Antibody Recognition of a Basic Surface on a DUF503 Domain-Containing Protein

A protein surface crowded with arginines poses an awkward problem for a binder. Each arginine offers positive charge and hydrogen-bonding groups, but also a long side chain that must be covered. On the gammaproteobacterial DUF503 domain-containing protein studied here, such arginines lie on helices beside small greasy residues, and a nearby loop adds an acidic residue and exposed backbone. A binder has to serve all of these at once. What is described below, structures and outcomes alike, was calculated by modelling and never tested at the bench.

The target sequence was: MEPPHVGVMTLHFQVYGCETVRDKKRVFAPMRRIWGKEPDLAVAEIADQDDPGLATWSVVTTGPDPQLLQHRLQEVEKAILARIDAPILDTKVEID

The binder was an antibody Fv, with a heavy and a light chain, and its starting sequence was: VH: EVQLVESGGGLVQPGGSLRLSCAASGFTLSSYWIHWVRQAPGKGLEWIGEIKADIEVANVHEKFKDRFTISVDKAKNSAYLQMNSLRAEDTAVYYCTRQRRTPLFLLVLDVWGQGTLVTVSS VL: DIQLTQSPSSLSASVGDRVTITCRASESLSDDGVNDLQWYQQKPGKAPKLLIYAADELESGVPSRFSGSGSGTDFTLTISSLQPEDFATYYCQQMYITPTFGQGTKLEIK

Residues are numbered sequentially along each chain as shown, not by an antibody scheme. In the starting model, the heavy chain lay over target Leu81, Lys78 and the loop around Asp85, and reached Val27 through Phe105. The light chain faced target Arg22, Arg33, Ile34 and Arg83. Each round below was judged against the running best, which at first was this starting design.

The first round made the change T98I in the third light-chain loop. It was predicted to be harmless, with no clear gain, and was not carried forward. Thr98 had only grazed target Arg83, and Ile98 did the same. The extra greasy bulk presumably found little new to cover.

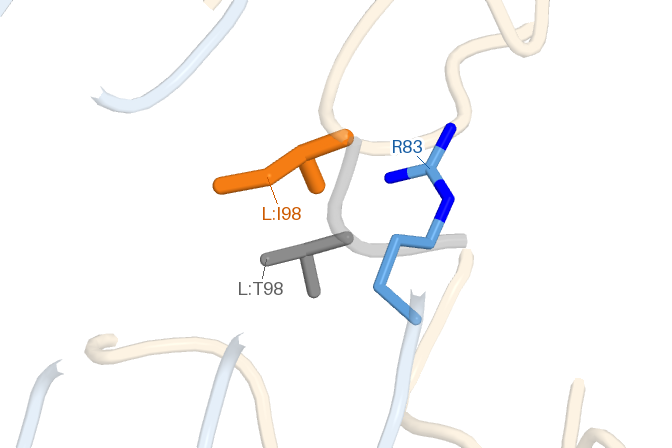
Light-chain T98I beside target Arg83, with the old side chain in gray, the new one in orange and the target in blue. In every panel, a dashed line is a polar contact in that particular model; some don't hold up in repeat predictions, and the text doesn't count them.

The next round tested K52R in the second heavy-chain loop. This change was predicted to bind better, and it became the running best. Lys52 had made no steady contact with the target, whereas the Arg52 side chain hydrogen-bonded to the backbone of target Leu81, Ile84 and Ala86. Arginine can form several hydrogen bonds at once, which probably suits this stretch of exposed backbone.

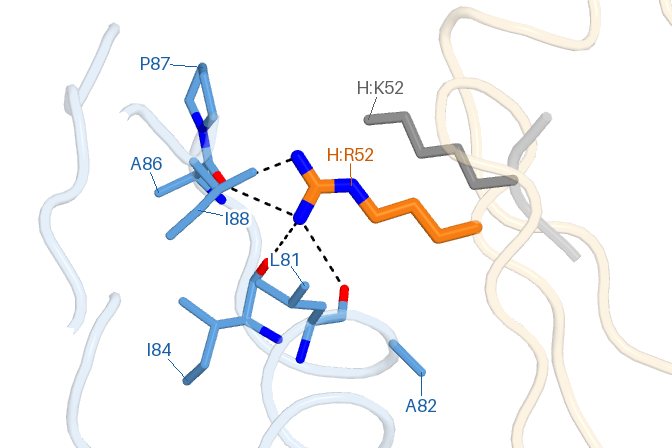
Heavy-chain K52R near target Leu81, Ala82, Ile84, Ala86, Pro87 and Ile88.

L107F, in the third heavy-chain loop, followed. It came out behind in the prediction, and Leu107 was kept. Both side chains packed against target Asp85, so the listed contacts do not explain the loss. The larger aromatic ring may simply fit less well.

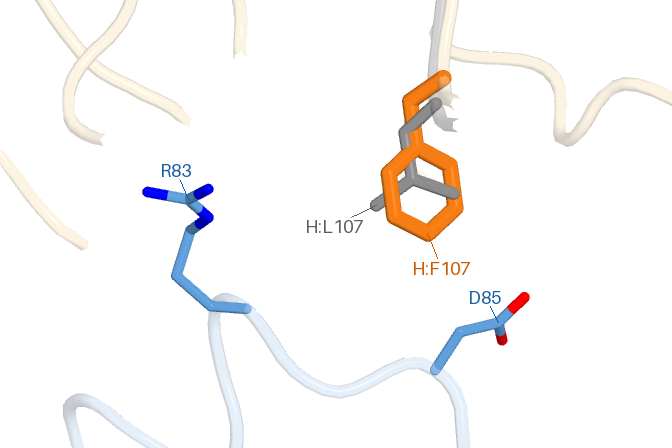
Heavy-chain L107F near target Arg83 and Asp85.

Light-chain position 98 was then revisited with T98S. The change was predicted to be neutral, and the running best stood. Serine gave up the faint touch on target Arg83 that threonine had made, which suggests that this touch was worth little.

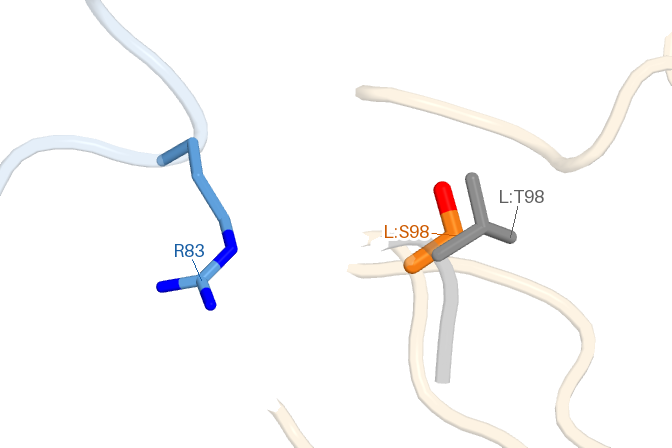
Light-chain T98S beside target Arg83.

In the first heavy-chain loop, the change was Y32S. It was predicted to stabilize the complex and was carried forward. Neither Tyr32 nor Ser32 held a steady contact with the target. Elsewhere, the backbone of light Asp32 gained a hydrogen bond to target Arg26, while heavy Trp33 lost its packing on target Ala82. These shifts do not clearly account for the gain.

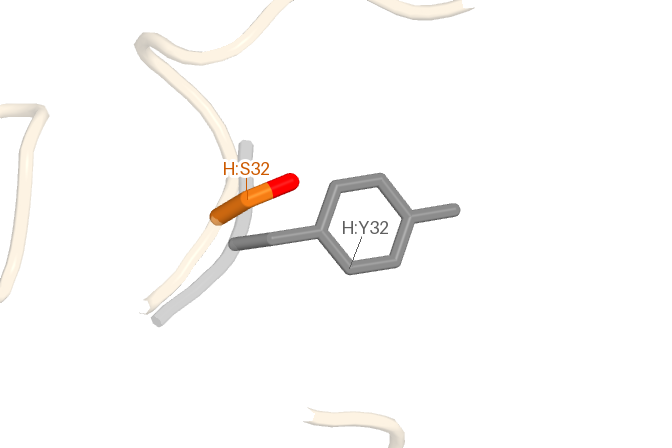
Heavy-chain Y32S, with no target residue close enough to be drawn.

Three changes were made together in the next round: heavy L107D, light V34F and light Y96R. The combination was predicted to be severely harmful and was dropped. The model found no reliable placement for the variant, so its new contacts cannot be read. Beforehand, light Tyr96 had packed on target Arg33, and heavy Leu107 had lain near Arg83 and Asp85. Arginine at 96 would bring like charge towards Arg33, a plausible liability, but the round cannot say which change did the damage.

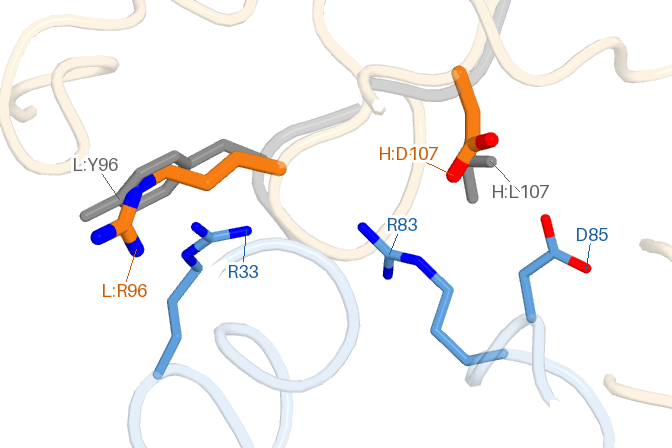
Light-chain Y96R and heavy-chain L107D laid onto the earlier design's pose, near target Arg33, Arg83 and Asp85.

Heavy position 52 was tested again, now with R52V. The change was predicted to destabilize the complex, so Arg52 stayed. Valine packed on target Ala82 but could not replace the arginine side chain's hydrogen bonds to the backbone of Leu81, Ile84 and Ala86. Heavy Trp33 gained packing on Ala82, Arg83 and Ile84, yet this apparently did not compensate.

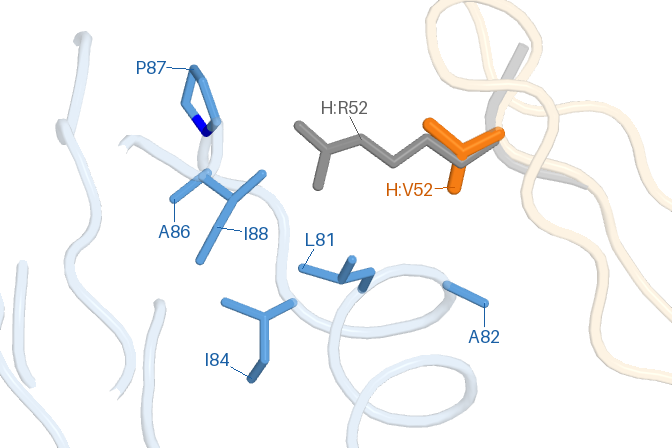
Heavy-chain R52V near target Leu81, Ala82, Ile84, Ala86, Pro87 and Ile88.

Light Y96Q came next, and was predicted to bind worse; it was not kept. Gln96 still packed on target Arg33 and hydrogen-bonded to it, but the backbone hydrogen bond made by Tyr96 was gone. Glutamine also lacks the broad aromatic ring, which probably covers the long arginine side chain better.

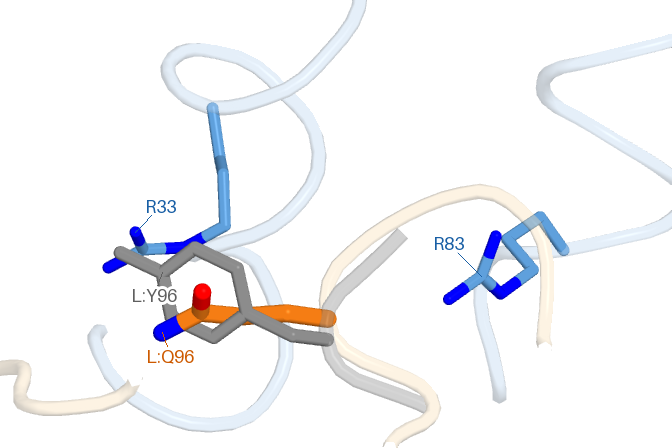
Light-chain Y96Q near target Arg33 and Arg83.

Another round joined heavy F105G to light M95D and I97L. Together they came out far behind in the prediction, and all three were discarded. Phe105 had packed on target Cys18, Asp23, Arg26 and Val27, and Gly105 only grazed Arg26. Meanwhile Asp95 gained a salt bridge with Arg83, and Leu97 kept its packing on Ile34 but lost that on Arg33. Loss of the aromatic side chain at 105 is a likely contributor, though the changes were not separated.

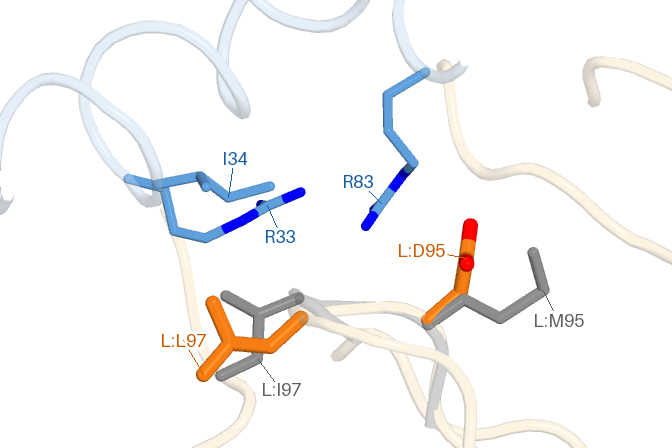
Light-chain I97L and M95D near target Arg33, Ile34 and Arg83.

R101S, in the third heavy-chain loop, was made alone. It was predicted to be strongly harmful, and Arg101 was retained. The Arg101 side chain had formed a salt bridge with target Asp85, hydrogen-bonded to the backbone of Tyr16 and Asp85, and packed on Tyr16. Ser101 merely brushed Asp85. Serine is short and uncharged, so it probably cannot fill this role.

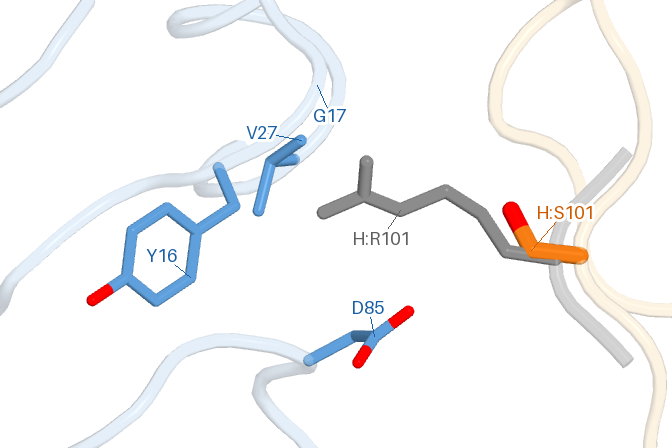
Heavy-chain R101S near target Tyr16, Gly17, Val27 and Asp85.

A smaller residue was then placed at light position 96, with the change Y96S. The prediction was much worse binding, and Tyr96 remained. Ser96 lost both the packing on target Arg33 and the backbone hydrogen bond to it, gaining a backbone hydrogen bond to Arg83 instead. Serine is probably too small to cover Arg33.

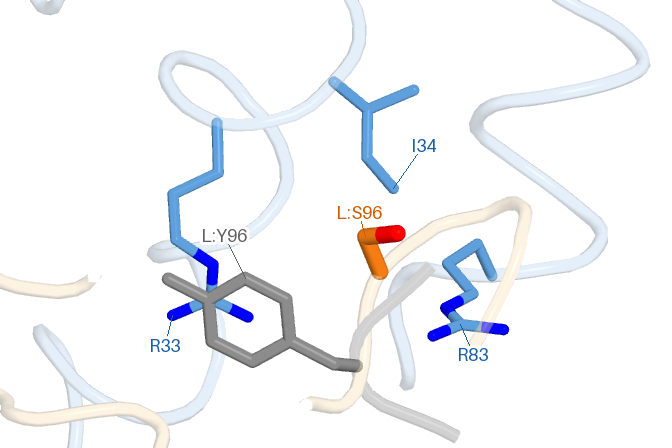
Light-chain Y96S near target Arg33, Ile34 and Arg83.

In the second heavy-chain loop, V57D was predicted to be harmful and was not carried forward. Val57 had packed on target Lys78 and Ala82; Asp57 kept the first contact and lost the second. A charged group is likely a poor match for the small, greasy alanine, and its nearness to Lys78 did not rescue the change.

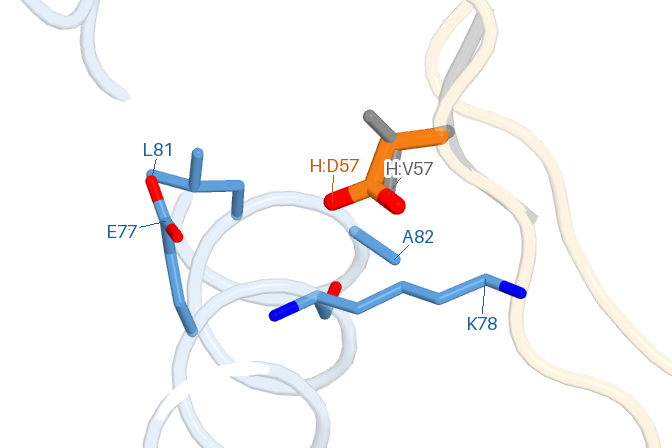
Heavy-chain V57D near target Glu77, Lys78, Leu81 and Ala82.

Heavy I55S, N59D and F105W were introduced together. The set was predicted to destabilize the complex badly, and the running best was unchanged. Ser55 lost the packing of Ile55 on target Leu81. Asp59, by contrast, gained a salt bridge with Arg83, and Trp105 kept the contacts of Phe105 while adding packing on Gly17 and a hydrogen bond to Asp23. Loss of the greasy side chain at 55 may have contributed, but the round does not isolate it.

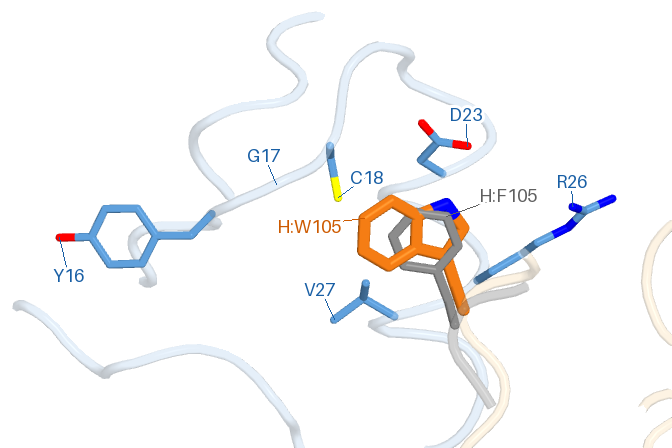
Heavy-chain F105W near target Tyr16, Gly17, Cys18, Asp23, Arg26 and Val27.

The same position then received I55L by itself. This change was predicted to make little difference, and Ile55 stayed for the time being. Leu55 kept the packing on target Leu81 and added Ile88. The two side chains are similar in size and greasiness, which probably explains the near tie.

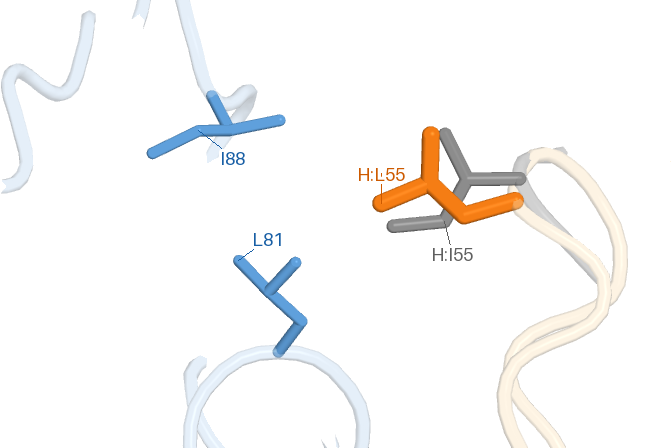
Heavy-chain I55L near target Leu81 and Ile88.

D32T, in the first light-chain loop, was likewise predicted to be harmless without being helpful, and it was not adopted. Asp32 had formed salt bridges with target Arg22 and Arg26. Thr32 lost both, but packed on Arg26 and kept the backbone hydrogen bond to it. The charge at this position therefore seems dispensable in the model.

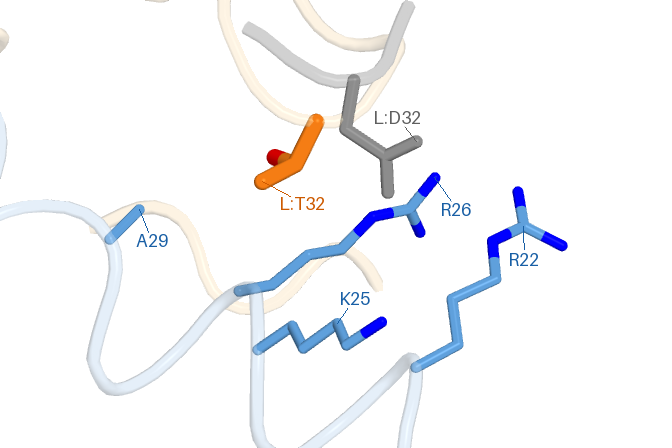
Light-chain D32T near target Arg22, Lys25, Arg26 and Ala29.

Heavy W33T and I55L were next combined with light M95N. The trio came out ahead in the prediction, and all three were carried forward. Thr33 gave up the packing of Trp33 on target Asp85 and its side-chain hydrogen bond to the backbone of Ala82. Leu55 again reached Leu81 and Ile88, while the Asn95 side chain added a hydrogen bond to Arg83. Since I55L alone had changed little, the gain probably needed one or both of the other changes, but which one is unresolved.

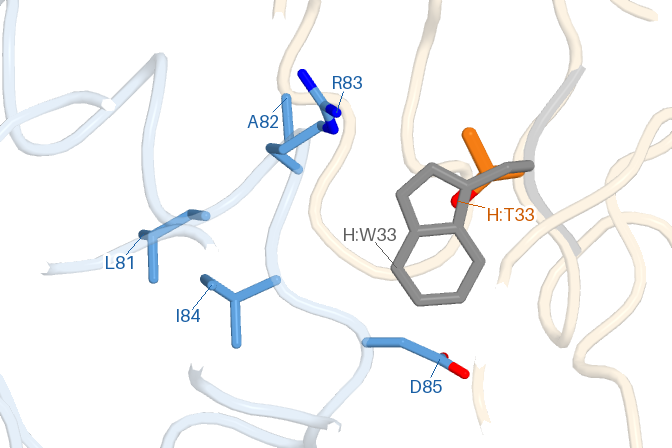
Heavy-chain W33T near target Leu81, Ala82, Arg83, Ile84 and Asp85.

Light N95Q followed, and was predicted to perform about equally; Asn95 was kept. Gln95 retained the backbone hydrogen bond to target Arg83 but lost the one made by the asparagine side chain. That extra bond therefore appears to add little.

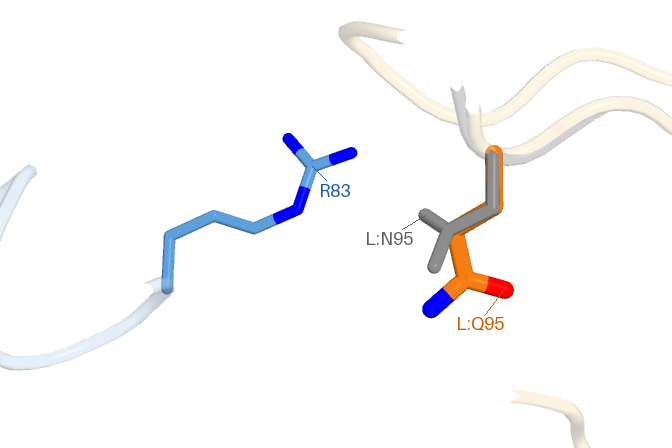
Light-chain N95Q beside target Arg83.

Heavy R52Y was then joined to light V34Q and T98D. The combination was predicted to be severely harmful and was rejected. No trustworthy placement emerged, so the new contacts are unknown. Tyrosine would be unlikely to reproduce all the backbone hydrogen bonds of Arg52, but the three changes cannot be told apart.

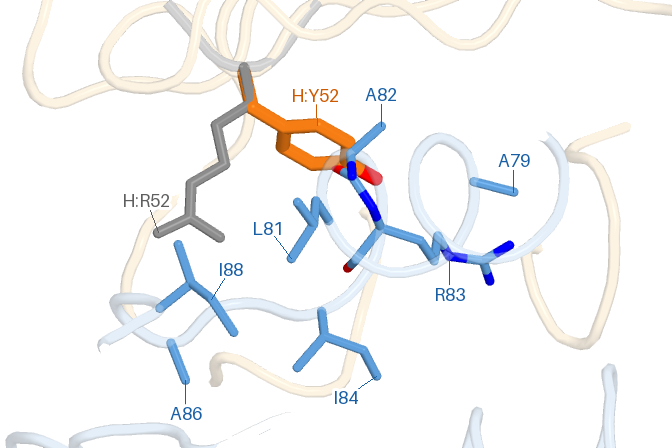
Heavy-chain R52Y laid onto the earlier design's pose, near target Ala79, Leu81, Ala82, Arg83, Ile84, Ala86 and Ile88.

The best design overall was thus the one carrying heavy Y32S, W33T, K52R and I55L with light M95N. It is predicted to bind far better than the starting design, and its modelled interface is confident. Its sequence was: VH: EVQLVESGGGLVQPGGSLRLSCAASGFTLSSSTIHWVRQAPGKGLEWIGEIRADLEVANVHEKFKDRFTISVDKAKNSAYLQMNSLRAEDTAVYYCTRQRRTPLFLLVLDVWGQGTLVTVSS VL: DIQLTQSPSSLSASVGDRVTITCRASESLSDDGVNDLQWYQQKPGKAPKLLIYAADELESGVPSRFSGSGSGTDFTLTISSLQPEDFATYYCQQNYITPTFGQGTKLEIK

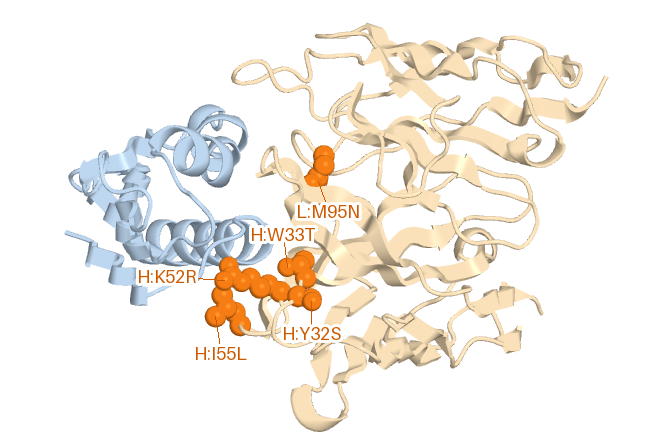
The whole final complex, with the target in pale blue, the binder in pale orange and the side chains that differ from the start as orange spheres.

Taken together, the predictions favor a binder that meets this target with a few well-matched side chains. Heavy position 101 calls for a long, positively charged residue that can reach target Asp85 and the backbone beside it. Heavy position 52 favors arginine, which beat both lysine and valine, apparently by hydrogen-bonding to the backbone from Leu81 to Ala86. Light position 96 wants a large aromatic residue over Arg33: glutamine was predicted to be worse, and serine much worse.

Greasy side chains suit heavy positions 55 and 57, against Leu81 and Ala82. Leucine and isoleucine are nearly interchangeable at 55, while aspartate at 57 is best avoided. Leucine is preferred to phenylalanine at heavy 107, for reasons the contacts leave open. Heavy Phe105 is worth keeping, though its replacements were tried only alongside other changes. Light positions 95 and 98 tolerated modest polar swaps, and light 32 did not need its acid. Added salt bridges to Arg83 appeared in two combinations that were predicted to fail, so new charge alone is no assurance of better binding here.